The target is an ACT domain-containing protein.

Target sequence: MEQPIISGIAFNRDEAKLTIRGVPDTPGVAFKILGPISASNIEVDMIVQNVAHDNTTDFTFTVHRNEYEKAQSVLENTAREIGAREVMGDTKIAKVSIVGVG

Starting nanobody, numbered sequentially along its chain: QVQLQESGGGLVQAGGSLRLSCAASGNIGHDNDMGWYRQAPGKEREFVAGINRFHLTLYADSVKGRFTISRDNAKNTVYLQMNSLKPEDTAVYYCAVIFMNRVRPNPPHFYWGQGTQVTVSS

The predicted pose of the binder on its target:
Amino acid sequence: MEQPIISGIAFNRDEAKLTIRGVPDTPGVAFKILGPISASNIEVDMIVQNVAHDNTTDFTFTVHRNEYEKAQSVLENTAREIGAREVMGDTKIAKVSIVGVG
Amino acid sequence: QVQLQESGGGLVQAGGSLRLSCAASGNIGHDNDMGWYRQAPGKEREFVAGINRFHLTLYADSVKGRFTISRDNAKNTVYLQMNSLKPEDTAVYYCAVIFMNRVRPNPPHFYWGQGTQVTVSS
């Protein structure tokens, strides 16, 4: 059962991970990917970009689990429009935040 | 807080031109993309054009060759020159800015303007 000592790790935020893979690596592509997500009022918590040597890049970000299916659908539409290779998701993650520790 | 103010919308005949402007107030960071989306009645909001702080641009295929995006970094203002307008360009045009402070795990900051109506009559 839930205990207080794990509340500081954000274990119960129930976030899910989404990755759009094989995005053409053009300037401003983050604007084009994240615009539709923002227009759907879906909050993005974390974003990581990994650039591949084939002139594509991958974007990974997290959303609240209860928004996962909506975010996945929006992202799949965007992937088709920009020619990205695929969208992948993982709903079994735990986020650890240590930002702001001086 | 970031606020975006669009201007320059209006009614124009097909084949005409309009120039949209959008000024951002507040802190949008040094590394940001600015640009435009549009939304026609009954449709989802769609990407039109984007520009980064180095003036590198990206356009939707439907507007390429007709629209030109530019920006003034000193004024935090983005512009959209729209030429050879078609009735299909009729929509509310939204300015937007995104900046990521490059520090993990920092969430992105994406802001929208209130929109400006562009109507192209045949």

All structures here are modeled, and every effect on binding is a prediction rather than a measurement.

Is binding predicted to be tighter or looser with methionine in place of both Pro108 and Phe110, in the binder's CDR3 loop?

Result: Looser. In the parent sequence, Pro108 rests on target Leu34, Val44 and Ile47, while Phe110 lies against Phe31, Leu34, Gly35 and Ser38 of a target helix. The variant cannot be placed reliably, so its contacts are unknown.

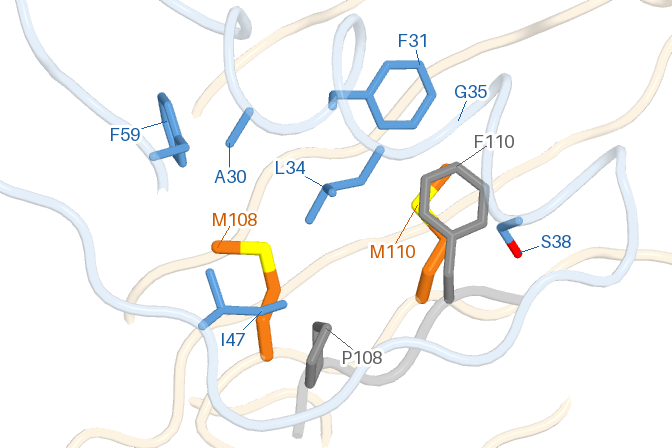
Methionines (orange) in place of binder Pro108 and Phe110 (gray), with target residues including Phe31, Leu34, Ser38 and Ile47 (blue). In every panel, a dashed line is a polar contact in that particular model; some don't hold up in repeat predictions, and the text doesn't count them.

What is the predicted effect on binding of arginine in place of Met100 and methionine in place of Pro108, both in CDR3?

Result: Negative, and strongly so. Both original residues touch target Ile47. A charge beside that nonpolar side chain may be unwelcome, but the variant gives no dependable model in which to check.

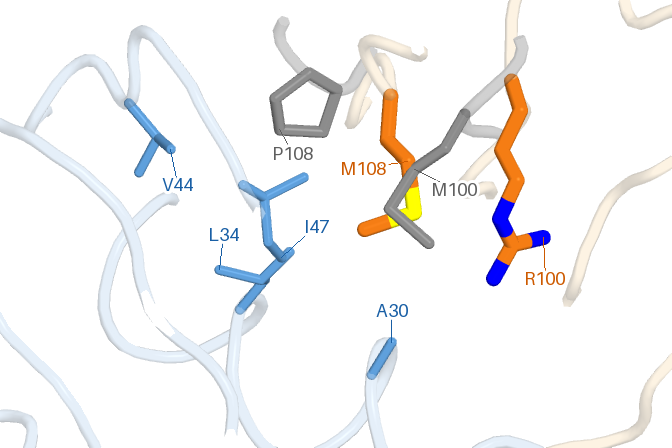
Arginine in place of Met100 and methionine in place of Pro108, overlaid on the parent's pose, with target Ala30, Leu34, Val44 and Ile47.

Is the variant with only arginine in place of binder Met100 expected to keep, gain or lose binding?

Result: Likely to lose binding. Methionine offers target Ile47 a flexible, nonpolar partner, whereas arginine is costly to remove from water. That explanation is an inference, since the variant's position on the target is uncertain, but this mutation alone is enough to do harm.

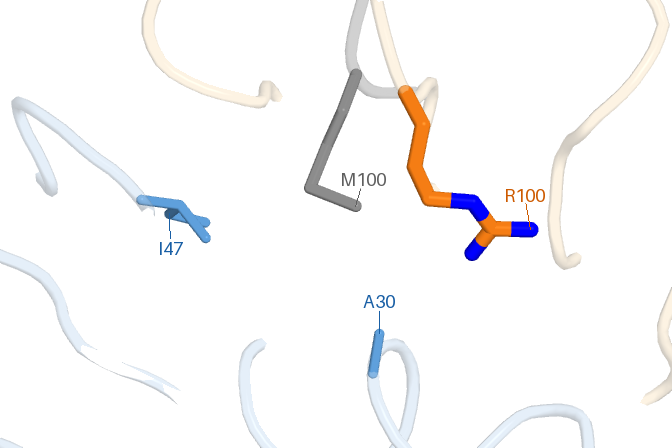
Arginine in place of Met100, with target Ala30 and Ile47.

How do glutamine in place of Asp33 in CDR1 and methionine in place of Pro105 in CDR3 look for binding?

Result: Poor; predicted binding deteriorates. In the parent sequence, Asp33 meets target Phe31 and Pro105 meets target Met46. No trustworthy arrangement emerges for the variant, and either mutation could be responsible.

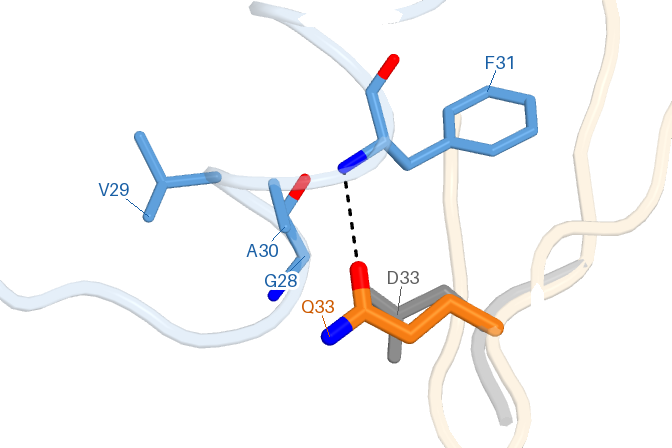
Glutamine in place of Asp33, with target Gly28, Val29, Ala30 and Phe31.

What is the verdict on methionine in place of binder Pro108 alone: tighter, looser or the same predicted binding?

Result: About the same, and the parent sequence stays. Methionine holds on to target Ile47 but gives up Leu34 and Val44. Binder Met100 and Pro107 also lose their contacts with target Ile47 and Asp45, respectively. This tolerance suggests that the earlier pairs containing this mutation suffer from the other change or from the combination.

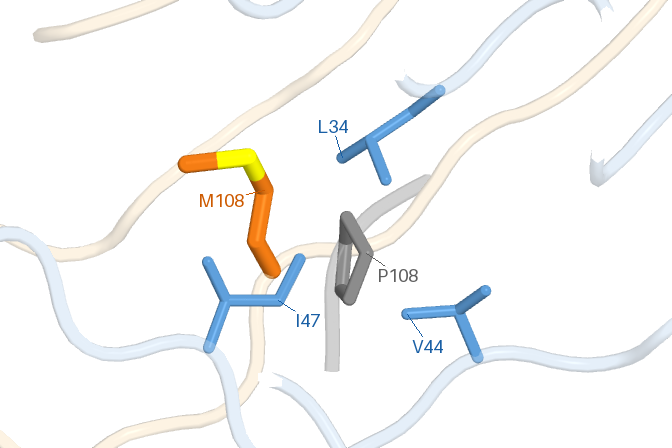
Methionine in place of Pro108, with target Leu34, Val44 and Ile47.

Should a binder with glutamate in place of Pro108 and leucine in place of Phe110 be considered a downgrade from the parent sequence?

Result: Yes, a large predicted downgrade. The variant finds no convincing fit. Plausibly, a carboxylate is ill suited to target Leu34, Val44 and Ile47, while leucine covers less of the helix than an aromatic ring does.

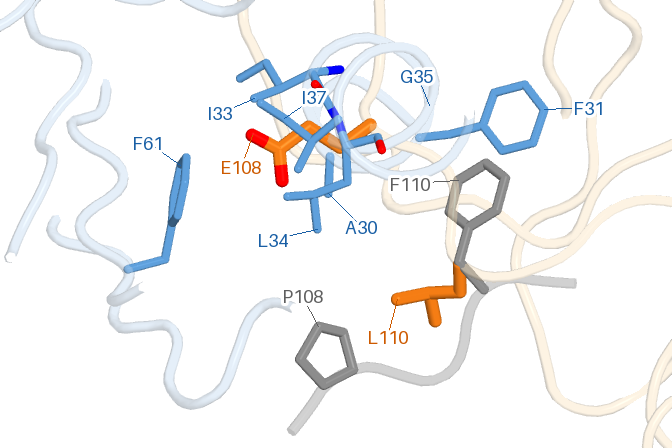
Glutamate in place of Pro108 and leucine in place of Phe110, overlaid on the parent's pose, with target residues including Phe31, Leu34 and Gly35.

Tighter or looser binding with serine in place of Gly35 in the binder's CDR1 and tryptophan in place of its Phe110?

Result: Much looser, by prediction. Binder Gly35 only grazes target Phe31, against which Phe110 also lies. Both mutations add bulk and might crowd that ring, though the modeled complex is too uncertain to show it.

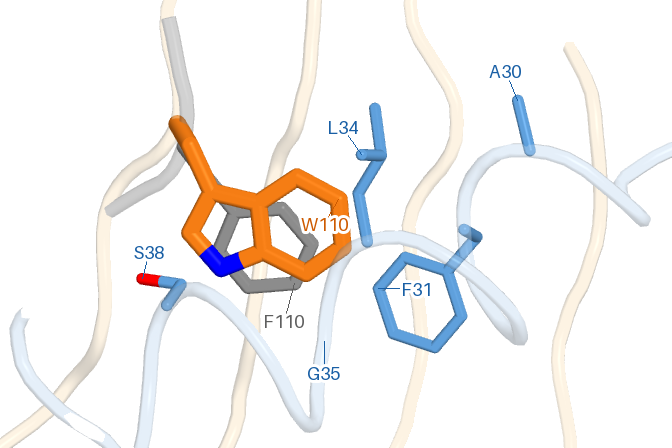
Tryptophan in place of Phe110, overlaid on the parent's pose, with target Ala30, Phe31, Leu34, Gly35 and Ser38.

What is the predicted effect on binding of leucine in place of Ile98 and lysine in place of His109, both in CDR3?

Result: Positive, and strongly so; this variant becomes the parent sequence. Leu98 keeps isoleucine's contacts with target Phe31 and Leu34 and also reaches Ala30. Neither residue at binder position 109 touches the target consistently. Branching farther from the backbone may let leucine fit the helix better, but neither mutation is tested alone.

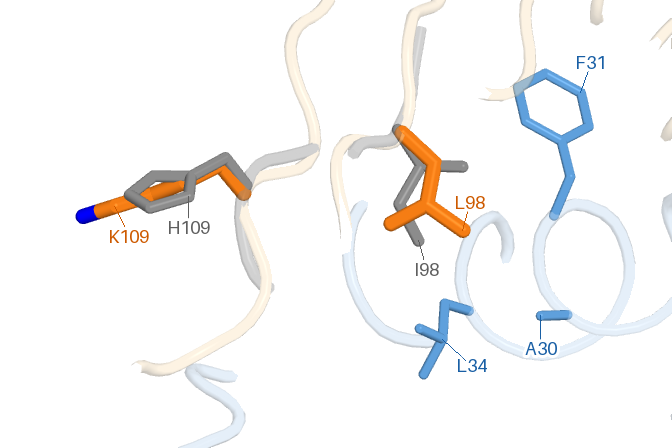
Leucine in place of Ile98 and lysine in place of His109, with target Ala30, Phe31 and Leu34.

Is a CDR3 variant with methionine in place of Leu98 and leucine in place of Arg104 expected to keep, gain or lose binding?

Result: Likely to keep it, and neither mutation is adopted. Like leucine, Met98 covers target Ala30, Phe31 and Leu34, which suggests that a similar nonpolar chain can do the job. Arg104 only brushes target Ile47, and Leu104 makes no lasting contact.

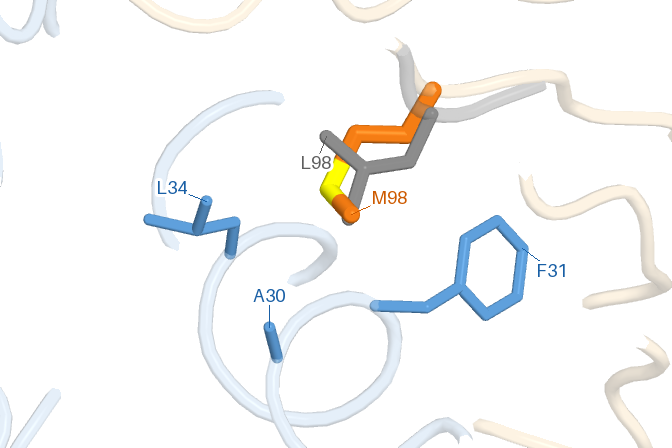
Methionine in place of Leu98, with target Ala30, Phe31 and Leu34.

How does valine in place of Leu56, in CDR2, look for binding?

Result: Unremarkable, with predicted binding essentially unchanged, so leucine stays. Both side chains sit against Pro27 in a target loop, and the shorter one appears to be enough for this nonpolar contact.

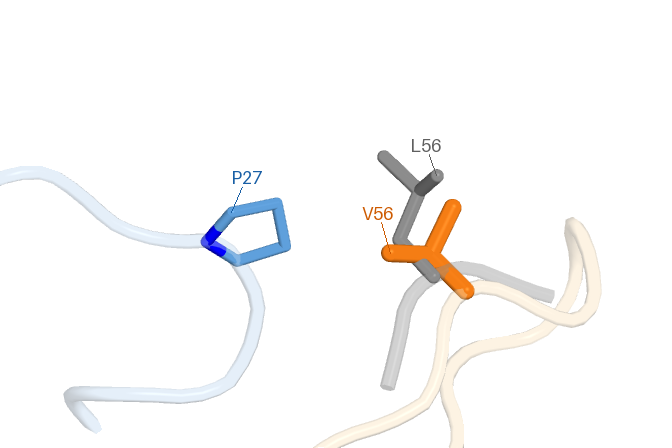
Valine in place of Leu56, with target Pro27.

What is the verdict on leucine in place of Pro107, in CDR3: tighter, looser or the same predicted binding?

Result: About the same, and the mutation is not kept. Proline presses against Asp45 in a target strand, whereas leucine hardly reaches it. Neither that packing nor proline's rigidity seems essential here.

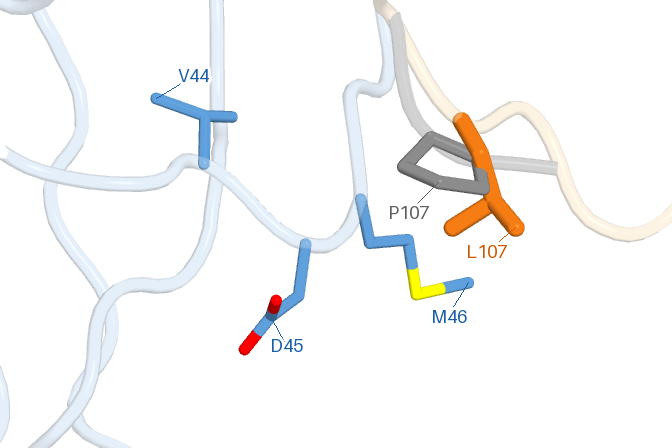
Leucine in place of Pro107, with target Val44, Asp45 and Met46.

Should aspartate in place of Phe54 in CDR2, with valine in place of Pro107 in CDR3, be considered a downgrade from the parent sequence?

Result: No, a predicted upgrade, and both mutations carry forward. Position 54 has no stable target contact before or after, and Val107 only skims target Asp45. However, binder Asn106 gains a backbone-to-backbone hydrogen bond with target Ile47. Valine favors extended backbones and may help align the loop with that strand, though a contribution from Asp54 cannot be excluded.

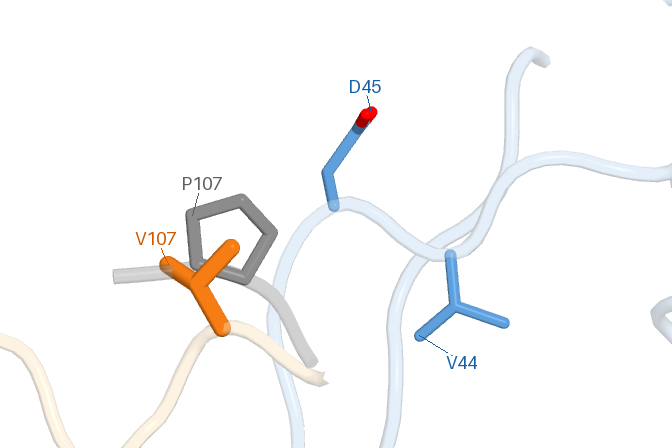
Valine in place of Pro107, with target Val44 and Asp45.

Tighter or looser binding with aspartate in place of Asn52 in CDR2 and isoleucine in place of Pro108 in CDR3?

Result: Looser, as modeled. Position 52 loses its faint touch on target Pro27, and Ile108 retains target Ile47 but not Leu34 or Val44. Ile47 also loses its packing with binder Met100 and its backbone bond to Asn106. Since methionine at 108 sheds similar packing without penalty in the starting design, the lost bond or the new aspartate may matter more.

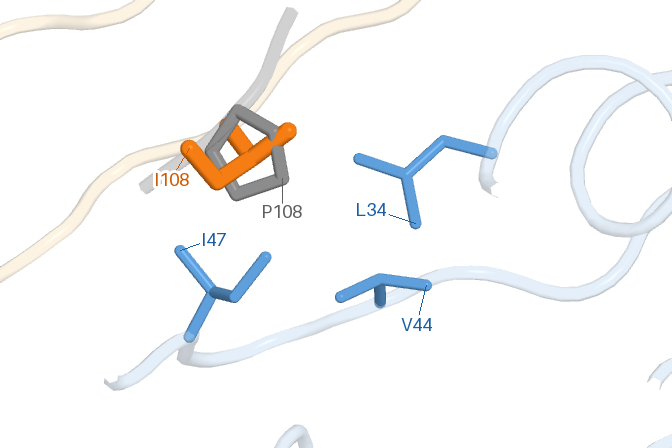
Isoleucine in place of Pro108, with target Leu34, Val44 and Ile47.

What is the predicted effect on binding of tyrosine in place of Val97 and tryptophan in place of Asn106, both in CDR3?

Result: Negative. Position 97 scarcely meets target Phe31 either way. Trp106 leans on target Ile47 but lacks the hydrogen bonding that Asn106 makes to its backbone, and binder Met100 loses contact too. Added nonpolar bulk seems a poor trade for those interactions, although Tyr97 may share the blame.

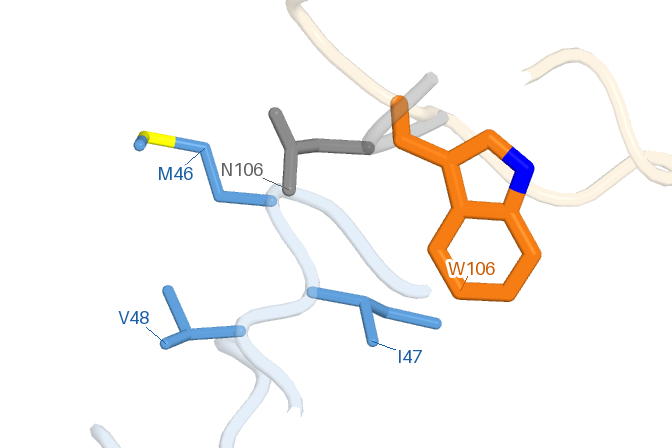
Tryptophan in place of Asn106, with target Met46, Ile47 and Val48.

Is a variant with tryptophan in place of Leu58 in CDR2 and proline in place of Phe110 in CDR3 expected to keep, gain or lose binding?

Result: Likely to lose binding. Trp58 keeps target Lys32 and adds Pro27, Gly28 and Phe31, but Pro110 lets go of target Phe31 and Gly35. Binder Tyr37 loses its hydrogen bond to the Lys32 backbone, while binder Met100 and Pro108 part from target Ile47 and Val44, respectively. The broader CDR2 contact apparently cannot offset these losses.

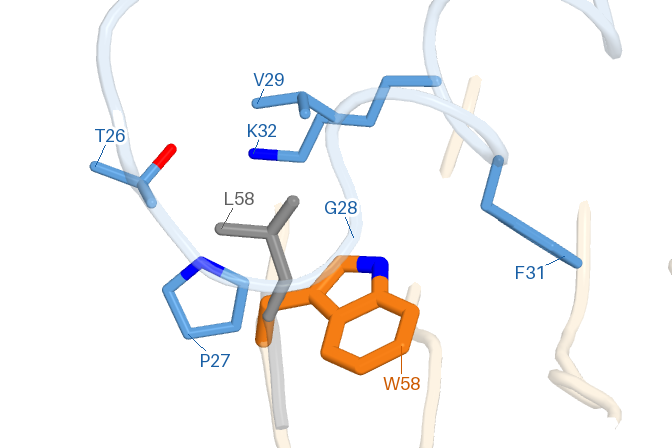
Tryptophan in place of Leu58, with target residues including Pro27, Gly28, Phe31 and Lys32.

How do serine in place of Val97 and tryptophan in place of Phe110, both in CDR3, look for binding?

Result: Poor; computed binding weakens. Trp110 meets the same helix residues as phenylalanine, Ser97 still grazes target Phe31, and binder Asn106 even gains packing against target Ile47. The contacts do not explain the decline.

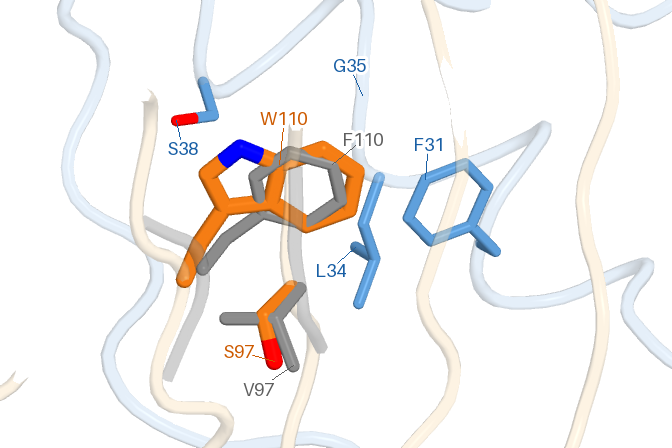
Serine in place of Val97 and tryptophan in place of Phe110, with target Phe31, Leu34, Gly35 and Ser38.

What is the verdict on leucine in place of binder Phe110 alone: tighter, looser or the same predicted binding?

Result: Far looser. Leucine reaches target Leu34 and Ser38 but misses Phe31 and Gly35, and the backbone bond between binder Asn106 and target Ile47 disappears. Being nonpolar is evidently not enough. Glycine leaves an open patch on the target helix, which a flat ring probably covers better than a branched chain.

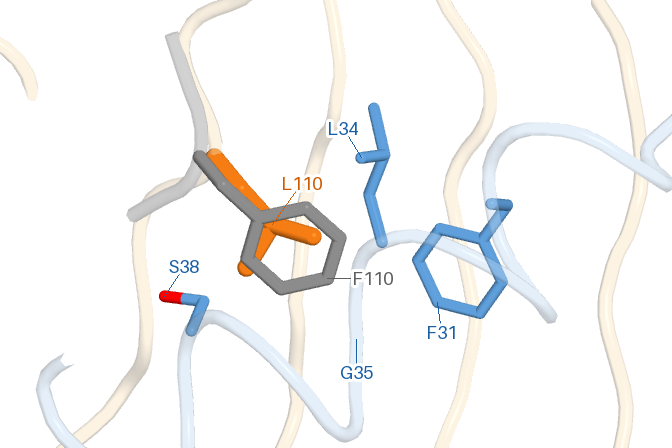
Leucine in place of Phe110, with target Phe31, Leu34, Gly35 and Ser38.

Should a binder with methionine in place of its Gly35 and tyrosine in place of Phe110 be considered a downgrade from the parent sequence?

Result: Yes, a severe predicted downgrade. The nanobody sits differently on the target, with Met35 making no consistent contact and Tyr110 just brushing target Ser38. The long methionine or the added hydroxyl may not fit the original arrangement, but their effects cannot be separated.

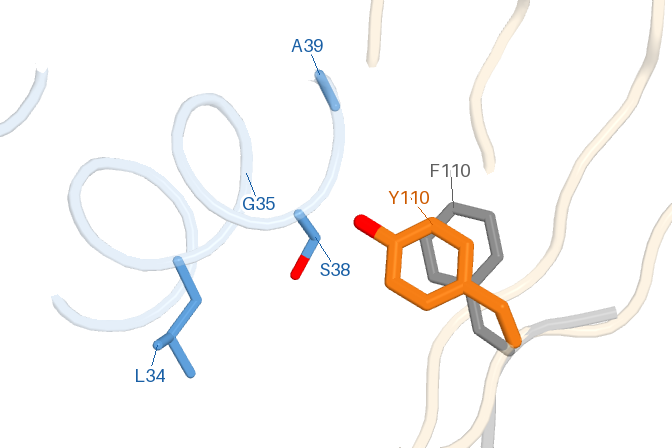
Tyrosine in place of Phe110, with the parent binder overlaid on the new pose, beside target Leu34, Gly35, Ser38 and Ala39.

Tighter or looser binding with proline in place of Gly50, in CDR2?

Result: Tighter, by prediction, and the mutation is kept. Glycine hardly reaches target Phe31, whereas proline nestles against both Phe31 and Gly28. Binder Leu58 also shifts its contact from target Lys32 to Gly28. The compact ring probably fills a space that glycine leaves empty, and it may stiffen the backbone as well.

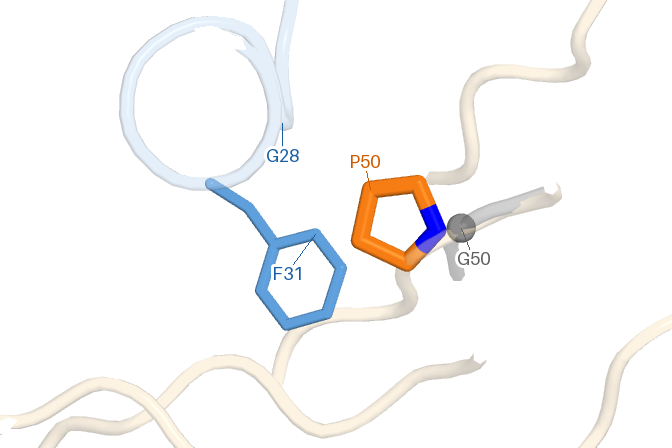
Proline in place of Gly50, with target Gly28 and Phe31.

The best design overall has proline in place of Gly50, aspartate in place of Phe54, leucine in place of Ile98, valine in place of Pro107 and lysine in place of His109. It is predicted to bind far better than the starting nanobody, and its interface is modeled with confidence.

Final sequence: QVQLQESGGGLVQAGGSLRLSCAASGNIGHDNDMGWYRQAPGKEREFVAPINRDHLTLYADSVKGRFTISRDNAKNTVYLQMNSLKPEDTAVYYCAVLFMNRVRPNVPKFYWGQGTQVTVSS

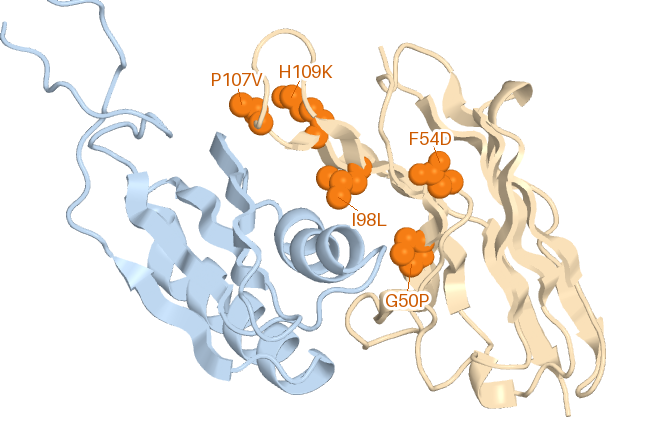
The whole final complex, with the target in pale blue, the binder in pale orange and the side chains that differ from the start as orange spheres.

The predictions favor a binder that wraps the target helix around Phe31 in closely fitting, mostly nonpolar side chains. On the binder, that means phenylalanine at 110, proline at 50 and probably leucine or methionine at 98. Framework Tyr37, Phe47 and Trp112, which are never varied, add aromatic packing. Tyr37 also hydrogen bonds to the backbone of target Phe31 and Lys32, and Trp112 to target Ser38.

Along the target strand, the models favor a backbone hydrogen bond from binder Asn106 to target Ile47, seen with valine at binder position 107 and nonpolar Met100 and Pro108 alongside. Binder position 56 accepts leucine or valine, while Asp54 and Lys109 come along without steady contacts or any separately shown benefit.

Above all, the predictions argue against replacing binder Phe110: every variant that does so fares worse, although only leucine is tested alone. They also disfavor arginine at 100. With less certainty, because the evidence comes from paired mutations, they discourage glutamate or isoleucine at 108, tryptophan at 106, and replacing the binder's Gly35 or Val97.